The target was the cytochrome C biogenesis protein from Oceanospirillaceae.

Target sequence: MMKHWLFTLLLSVLVSTQASALEVGEALPQDLHQELFGDADVVYVVDFFAQWCVSCRIELPEINQLFNQLKDNSQVRFVGVDVDEDVAVAEAFQRSLGLEFPIVNDTQGRVIGAFAPLGMPALYYVVNGQIKGRRLGAIPHIDDVIRSDIQQLGVSL

Starting minibinder sequence: DDDDMIYLELFFREGGKRRRVRVEKRRDDDEAVAYDYDEDDDDGREYTVYFYEDDDGNIHVTIIPL

This is the structural model for those sequences.
């Protein structure tokens, strides 16, 4: 019966289905909003990374340099989210790159689970607990990209 | 040149396994070939990855084994 074979093929295609990624315009859970992203009318630049994420290493030095250039700007905050499950691995990695922006060690996956990115590096812009923009993947000169993005969100540079 | 390239690691499940694939693509391409970059996986699996961005700016991917 031809239909039986077609159902088997359709089932194997479902392996490529993706769902539940937090989308632009959606709000974070209230507890996460209050704990990590609570300042009103500030653009949070949220960056997800891990030691095992090879592509993350392309962007992290540039994000760190941008943080140091913008750390006195009251309209923007940087929040790194290290998703390594072993805190010693996370902290050694952060130290090896000399990262100086604030980092949450998300060893239990609570923060990454709420955002549910499709992959890494994943960057989000959060304002008043809502996702205002996102980027997936590392590109050279991510610092220039972030500058342009936050300017479009109203940050004076 | 390199300024037009995007690099990322995608996560998904296949056959009950967690898989990680590395993608290198030009920013304006909607298709890429990706490979399993897990040090514990020696089978060298490859995937076709399709990208599309919806009207709200959210990126969606479809991953198909080769």
């Amino acid at each position: 019966m031809m239909k039986h074979w077609l159902f088997t093929l359709l089932l194997s295609v479902l392996v490529s289905t993706q769902a539940s990624a937090l989308e632009v315009g959606e709000a974070l859970p209230q507890d996460l909003h209050q704990e990590l992203f609570g300042d009103a009318d500030v653009v949070y630049v949220v960056d997800f990374f891990a030691q095992w994420c090879v592509s993350c290493r392309i962007e992290l030095p540039e994000i760190n340099q941008l943080f140091n250039q913008l750390k006195d700007n009251s309209q923007v905050r940087f929040v790194g989210v290290d998703v390594d499950e072993d805190v010693a691995v996370a902290e050694a990695f952060q130290r090896s790159l000399g990262l100086e922006f604030p980092i949450v060690n998300d060893t239990q996956g609570r923060v990454i689970g709420a955002f549910a990115p499709l992959g890494m590096p994943a960057l989000y812009y959060v304002v008043n607990g809502q996702i205002k923009g996102r980027r997936l993947g590392a590109i050279p000169h991510i610092d220039d990209v972030i500058r342009s993005d936050i300017q479009q969100l109203g940050v004076s540079l | 040149d390199d300024d037009d390239m995007i690099y990322l690691e995608l996560f998904f499940r296949e056959g009950g396994k967690r898989r990680r694939v590395r993608v290198e693509k030009r920013r304006d391409d909607d298709e890429a070939v990706a490979y399993d970059y897990d040090e514990d996986d020696d089978d060298g699996r490859e995937y076709t990855v399709y990208f599309y961005e919806d009207d709200d700016g959210n990126i969606h991917v479809t991953i198909i084994p080769l």

Every structure and outcome described here came from computation, so each statement about binding is a prediction rather than a measurement.

The first mutant changed the binder's aspartate 2 to tyrosine, in a loop, and arginine 13 to methionine, in its first strand. It scored about level with the starting design. Neither molecule could be placed reliably on the target, so trading these charged side chains for more hydrophobic ones left no contacts to interpret. The starting design remained the current lead.

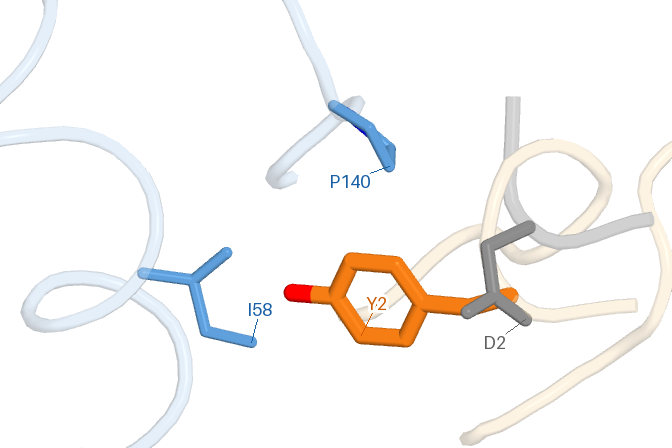
Aspartate 2 to tyrosine is shown with target Ile58 and Pro140, with the old side chain in gray, the new one in orange and the target's residues in blue. Throughout, dashed lines are the polar contacts of just the one model drawn; the text goes by what most predictions agree on, which may be fewer bonds.

Mutant 2 took tyrosine 7 to phenylalanine, in the first strand, and arginine 27 to aspartate, in a loop. The modelled interaction was essentially unchanged. Phe7 did form a backbone-to-backbone hydrogen bond with target Ala138, while Asp27 found no lasting partner. That bond brought no overall gain, and neither mutation was kept.

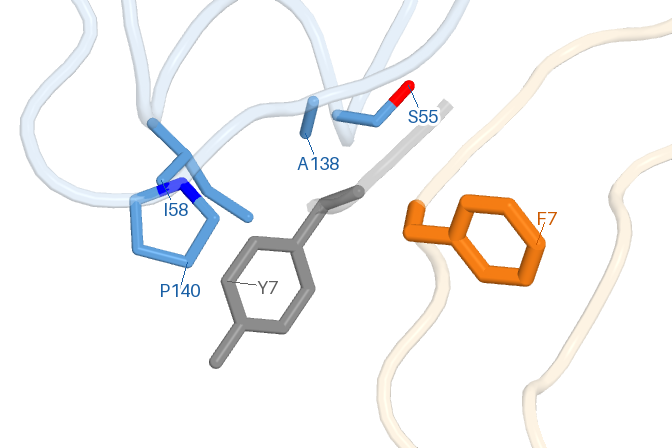
Tyrosine 7 to phenylalanine is shown with target Ser55, Ile58, Ala138 and Pro140.

Changing phenylalanine 11 to alanine and isoleucine 63 to phenylalanine, in the first and fifth strands, made the modelled interaction weaker. One mutation removed an aromatic ring and the other added one, but the binding position was uncertain before and after, so contacts could not explain the loss.

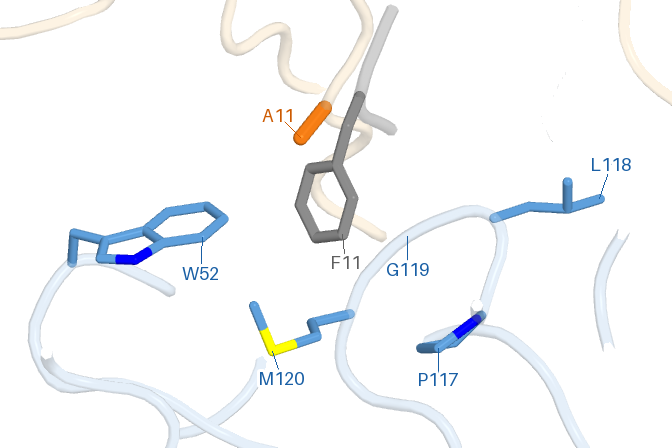
Phenylalanine 11 to alanine is shown with target Trp52, Leu118 and Met120.

Mutant 4 carried isoleucine 6 to threonine and glutamate 9 to lysine, and it scored below the current lead. These first-strand mutations made a hydrophobic position more polar and reversed a charge. With no dependable model of the complex, neither could be singled out.

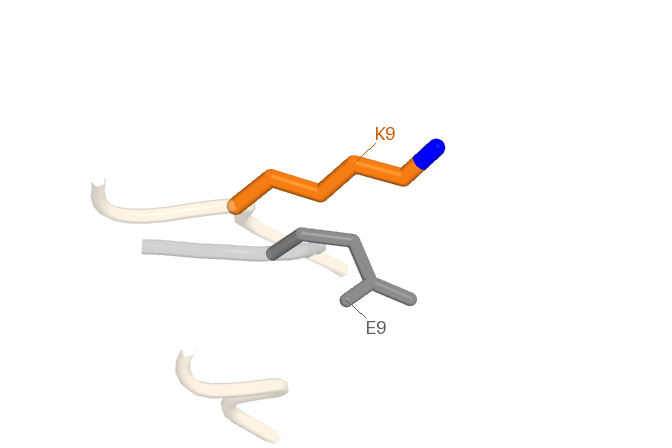
Glutamate 9 to lysine is shown with the old binder laid onto the new pose and no target residue close enough to draw.

With leucine 8 to tryptophan in the first strand and threonine 62 to histidine in the fifth, the modelled interaction stayed about the same. Trp8 lay against target Met120, Leu136 and Gly137, a largely nonpolar surface that could suit its ring, and His62 made no persistent contact. The packing gave no net advantage, so the lead was unchanged.

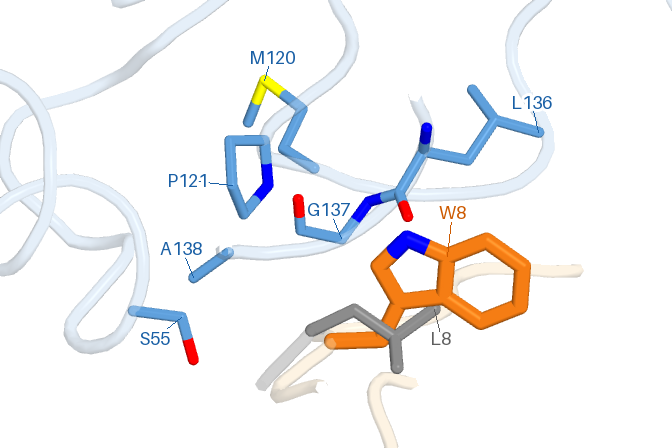
Leucine 8 to tryptophan is shown with target Met120, Leu136 and Gly137.

Leucine 10 to histidine, together with arginine 13 to phenylalanine, scored below the current lead. The first strand gained a polar ring at one position and lost a positive charge at the other. The binder's placement remained unresolved, leaving the decline unexplained.

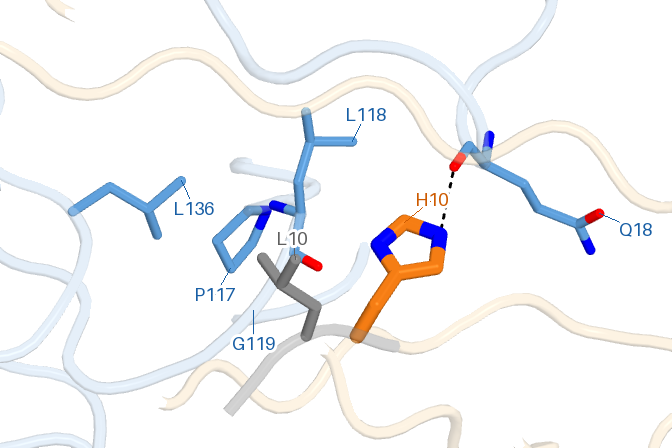
Leucine 10 to histidine is shown with target Gln18, Leu118 and Leu136.

In mutant 7, leucine 8 to aspartate and phenylalanine 11 to valine weakened the modelled interaction. Both reduced the first strand's hydrophobic surface, a possible cause, although there was no trustworthy arrangement in which to check it. The starting design still led.

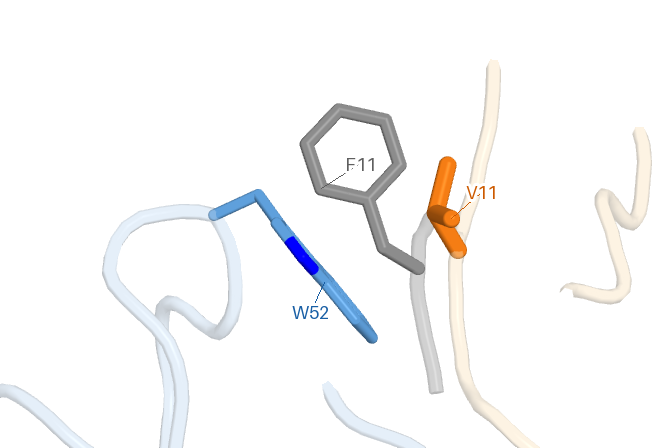
Phenylalanine 11 to valine is shown with target Trp52, with the old binder laid onto the new pose.

Mutant 8 combined tyrosine 7 to arginine with arginine 22 to phenylalanine, and the modelled interaction became much stronger. The binder now had a well-defined place on the target. Arg7 rested against target Ile58, as arginine's long aliphatic stem allows, and formed a backbone-to-backbone hydrogen bond with Ala138. Phe22, in the second strand, only grazed target Ser55. Phe7 had made the same backbone bond without a gain, so that bond alone was an unlikely explanation. The credit could not be divided, and both mutations passed into the new lead.

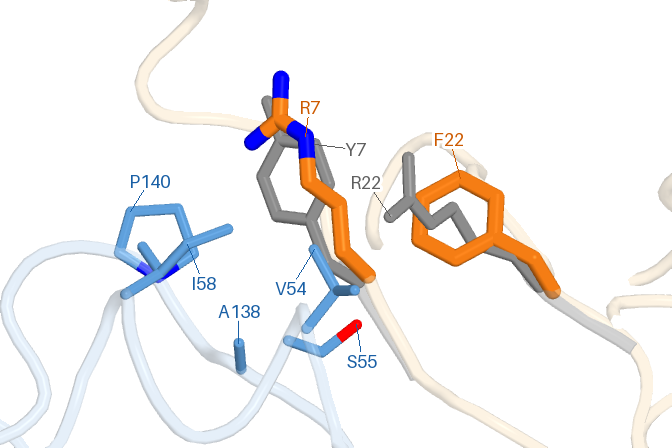
Tyrosine 7 to arginine and arginine 22 to phenylalanine are shown with target Ser55, Ile58 and Ala138.

Aspartate 3 to phenylalanine, paired with arginine 13 to lysine, scored far below the current lead. Loop residue Asp3 had only skimmed target Pro140 and His141, whereas Phe3 settled against both. Lys13 lost arginine's faint contact with target Gln18. Elsewhere, binder Ile59 gained a backbone hydrogen bond to target Arg134 but stopped packing against Leu136. The interface may have shifted unfavorably, though these changes did not clearly account for so large a drop.

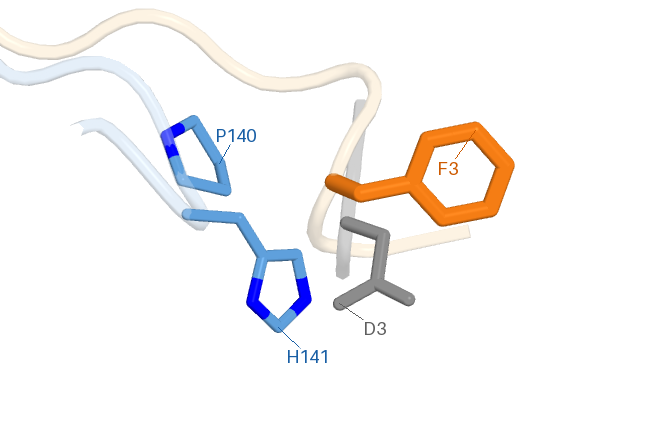
Aspartate 3 to phenylalanine is shown with target Pro140 and His141.

Mutant 10 changed glutamate 9 to glutamine and asparagine 58 to proline. The modelled interaction got much weaker, and the binder no longer docked convincingly. Glu9 had packed against target Cys53 and hydrogen-bonded to Ser55 and the backbone of Val54 and Ser55, while its own backbone paired with that of Met120. Binder Asn58, in the fifth strand, had lain against target Glu23 and Val24, hydrogen-bonding to the Val24 backbone. Glutamine removed a charge, and proline both lacks asparagine's polar group and tends to disrupt strands, so either could have contributed.

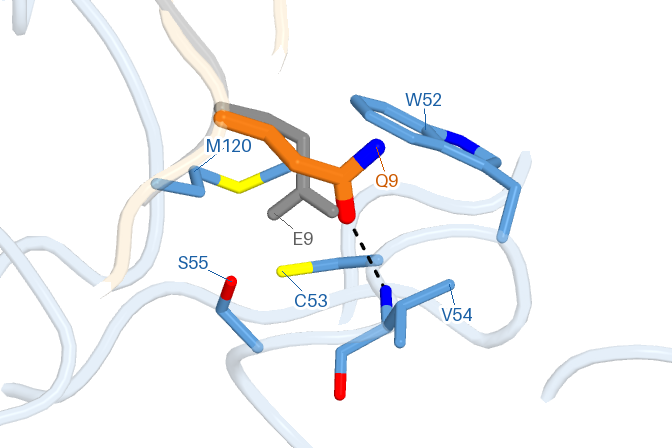
Glutamate 9 to glutamine is shown with target Cys53, Val54, Ser55 and Met120.

Glutamate 9 to histidine with arginine 13 to lysine gave a weaker modelled interaction. His9 kept the backbone bond to target Met120 and packed against Trp52 as well as Cys53, but gave up the hydrogen bonds to helical Val54 and Ser55. Binder Leu8 also lost its backbone bond to Ser55, and Lys13 fell away from target Gln18. The new ring packing may have been too little to offset these losses.

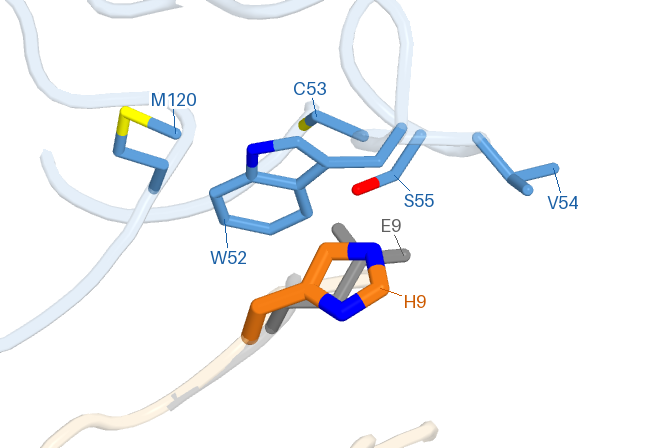
Glutamate 9 to histidine is shown with target Trp52, Cys53, Val54, Ser55 and Met120.

Mutant 12, arginine 7 to aspartate plus glutamate 9 to tyrosine, scored far below the current lead. With no reliable placement, Arg7's contacts with target Ile58 and Ala138 could no longer be traced, nor could those of Glu9. Short, negative aspartate would be a poor substitute for arginine's stem against isoleucine, but this pair alone could not show which mutation mattered.

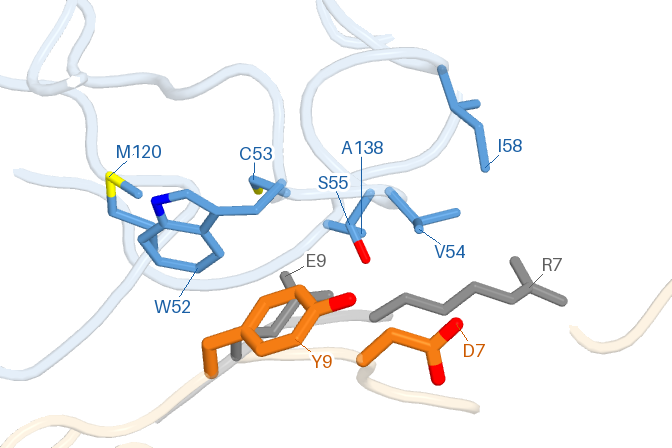
Arginine 7 to aspartate and glutamate 9 to tyrosine are shown with target Trp52, Cys53, Ile58 and Ala138.

When phenylalanine 12 went to histidine and valine 61 to serine, the modelled interaction weakened sharply. Phe12, in the first strand, had rested on target Gln18, and Val61, in the fifth, on target Leu118. The mutant's position on the target became uncertain. Both replacements were more polar, so lost hydrophobic packing was a reasonable suspect.

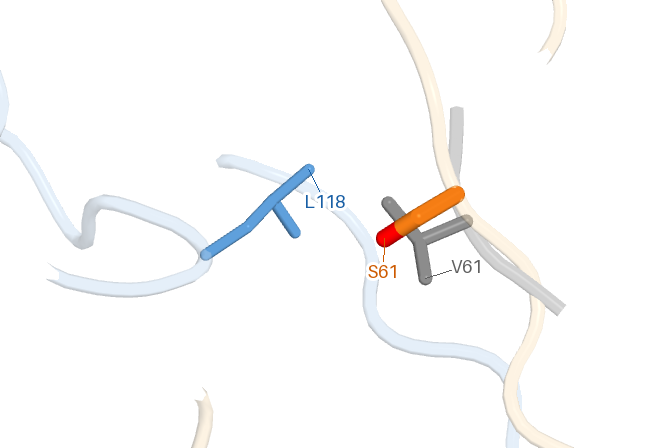
Valine 61 to serine is shown with target Leu118, with the mutant laid onto the earlier design's pose.

The pairing of aspartate 3 to tyrosine with glutamate 9 to glycine scored far below the current lead and gave no credible complex. Asp3 had only a light contact with target Pro140 and His141 to lose. Glycine, however, left no side chain at position 9 to meet target Cys53, Val54 or Ser55, and it often destabilizes strands. That offered a plausible cause, without ruling out Tyr3.

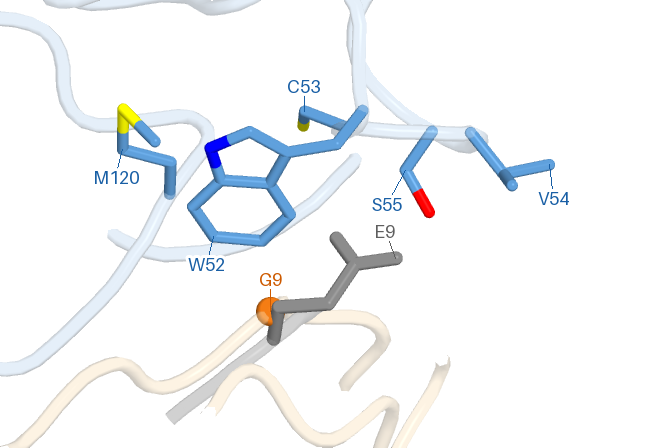
Glutamate 9 to glycine is shown with target Cys53, Val54, Ser55 and Met120.

Mutant 15 took glycine 57 to alanine and valine 61 to asparagine, both in the fifth strand. The modelled interaction became far weaker, and the binder lost its defined placement. Gly57 had brushed target Val24 and Arg134, where an added methyl group might crowd. A second polar replacement of Val61 had now accompanied a large loss, suggesting that target Leu118 preferred a nonpolar partner, although neither replacement was tested alone.

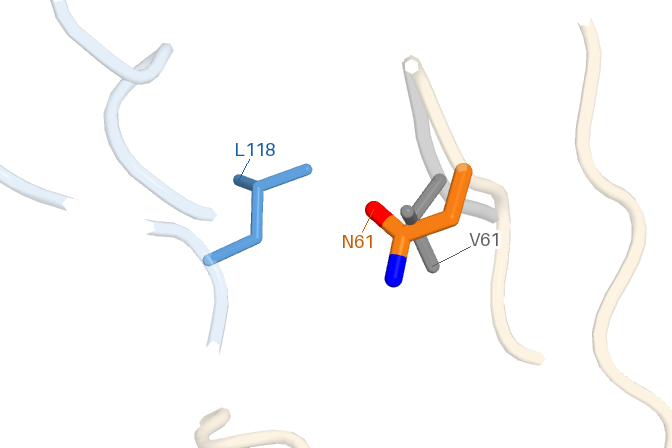
Valine 61 to asparagine is shown with target Leu118.

Leucine 8 to methionine together with glutamate 9 to tyrosine made the modelled interaction stronger. Leu8 had packed against target Leu136 and made a backbone hydrogen bond to Ser55; Met8 lacked that bond but reached both Leu136 and Gly137. Tyr9 gave up glutamate's hydrogen bonds to the target helix, packed against Trp52 and Cys53, and preserved the backbone bond to Met120. Binder Leu10 lost its packing on target Leu118.

His9 had contacted the same residues in a weaker mutant, so the gain may have come from tyrosine's larger ring, flexible methionine, or both. Tyr9's presence here also cast suspicion on Asp7 in mutant 12. Both mutations were carried forward in the new lead.

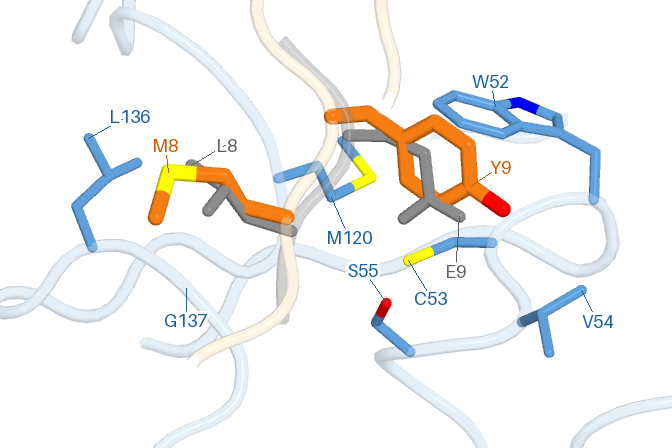
Leucine 8 to methionine and glutamate 9 to tyrosine are shown with target Trp52, Cys53, Met120, Leu136 and Gly137.

Mutant 17, with tyrosine 37 to valine and isoleucine 64 to valine, scored above the current lead. Loop position 37 had no consistent target contact in either form. In the fifth strand, Val64 lightly touched target Leu14, where Ile64 had made no stable contact, and binder Asp3 now packed against target His141. These small changes did not fully explain the gain, which may have reflected a subtle repositioning. This mutant became the current lead.

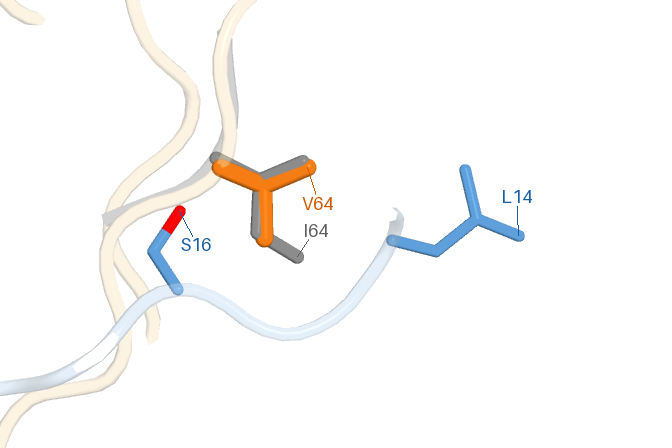
Isoleucine 64 to valine is shown with target Leu14 and Ser16.

Aspartate 4 to asparagine with histidine 60 to serine left the modelled interaction about where it was. Loop position 4 grazed target Pro140 with or without its charge. In the fifth strand, His60's glancing contacts with target Gln18 and Glu23 gave way to Ser60 packing against Ala19. Both positions appeared tolerant, and the lead stayed as it was.

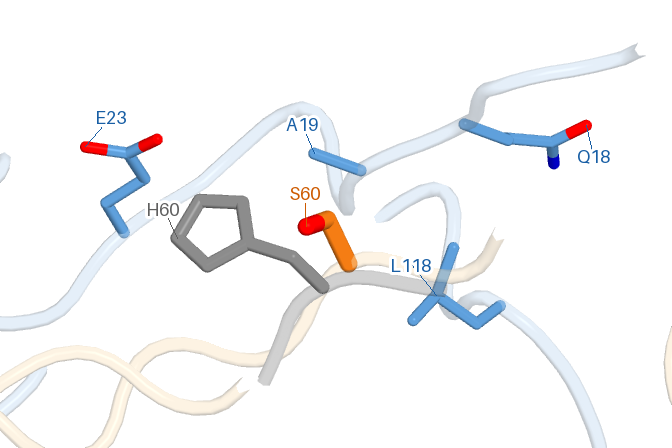
Histidine 60 to serine is shown with target Gln18, Ala19 and Glu23.

Combining aspartate 4 to asparagine with arginine 13 to lysine scored about even with the current lead, and the pair was not adopted. Asn4 again skimmed target Pro140, neither Arg13 nor Lys13 held a target contact, and binder Asp3 lost its packing on target His141. Lys13 seemed harmless here, hinting that its partner mutations had caused the declines in mutants 9 and 11, though the lead had since changed.

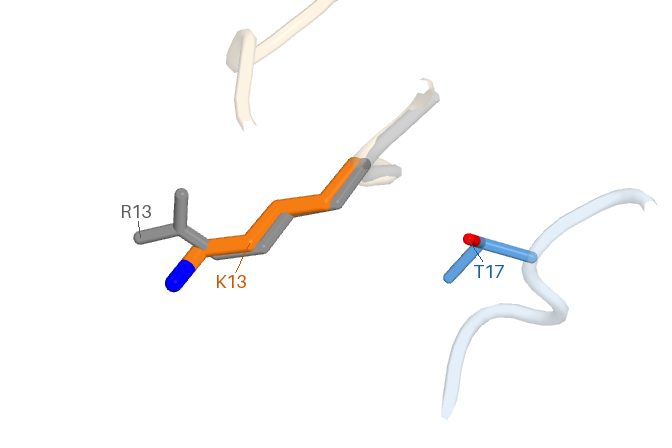
Arginine 13 to lysine is shown with target Thr17.

The best design overall was mutant 17, which scored far above the start and had a confidently predicted interface. It carried Arg7, Met8, Tyr9, Phe22, Val37 and Val64.

Final minibinder sequence: DDDDMIRMYLFFREGGKRRRVFVEKRRDDDEAVAYDVDEDDDDGREYTVYFYEDDDGNIHVTIVPL

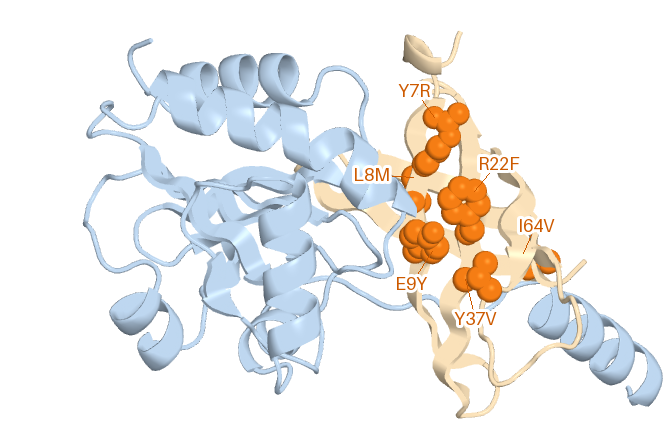
The whole final complex is shown with the target in pale blue, the binder in pale orange and the side chains that differ from the start as orange spheres.

The predictions favored a binder whose first strand carried much of the interface, with the backbone of Arg7, Tyr9 and Phe11 hydrogen-bonded to that of target Ala138, Met120 and Leu118, respectively. Arginine was the preferred residue tried at position 7. Hydrophobic side chains suited positions 6 and 8, with Ile6 against target Gly137 and Ile139, and Met8 against Leu136 and Gly137. Aromatic rings suited positions 9 and 11: Tyr9 met target Trp52 and Cys53, while Phe11 met Trp52, Gly119 and Met120. Binder Arg20 also packed against Trp52.

In the fifth strand, the models favored nonpolar Ile59 and Val61 against target Leu118, with Ile59 also reaching Leu136, and polar Asn58 hydrogen-bonded to the backbone of target Val24. Binder Asp3 added packing and a hydrogen bond to target His141.

The predictions argued against aspartate at binder positions 7 or 8, glycine or lysine at 9, small side chains at 11, proline at 58, polar residues at 61 and aromatic rings at 3. Each was tested alongside another mutation, so these remained cautions about combinations, with no single residue proven responsible.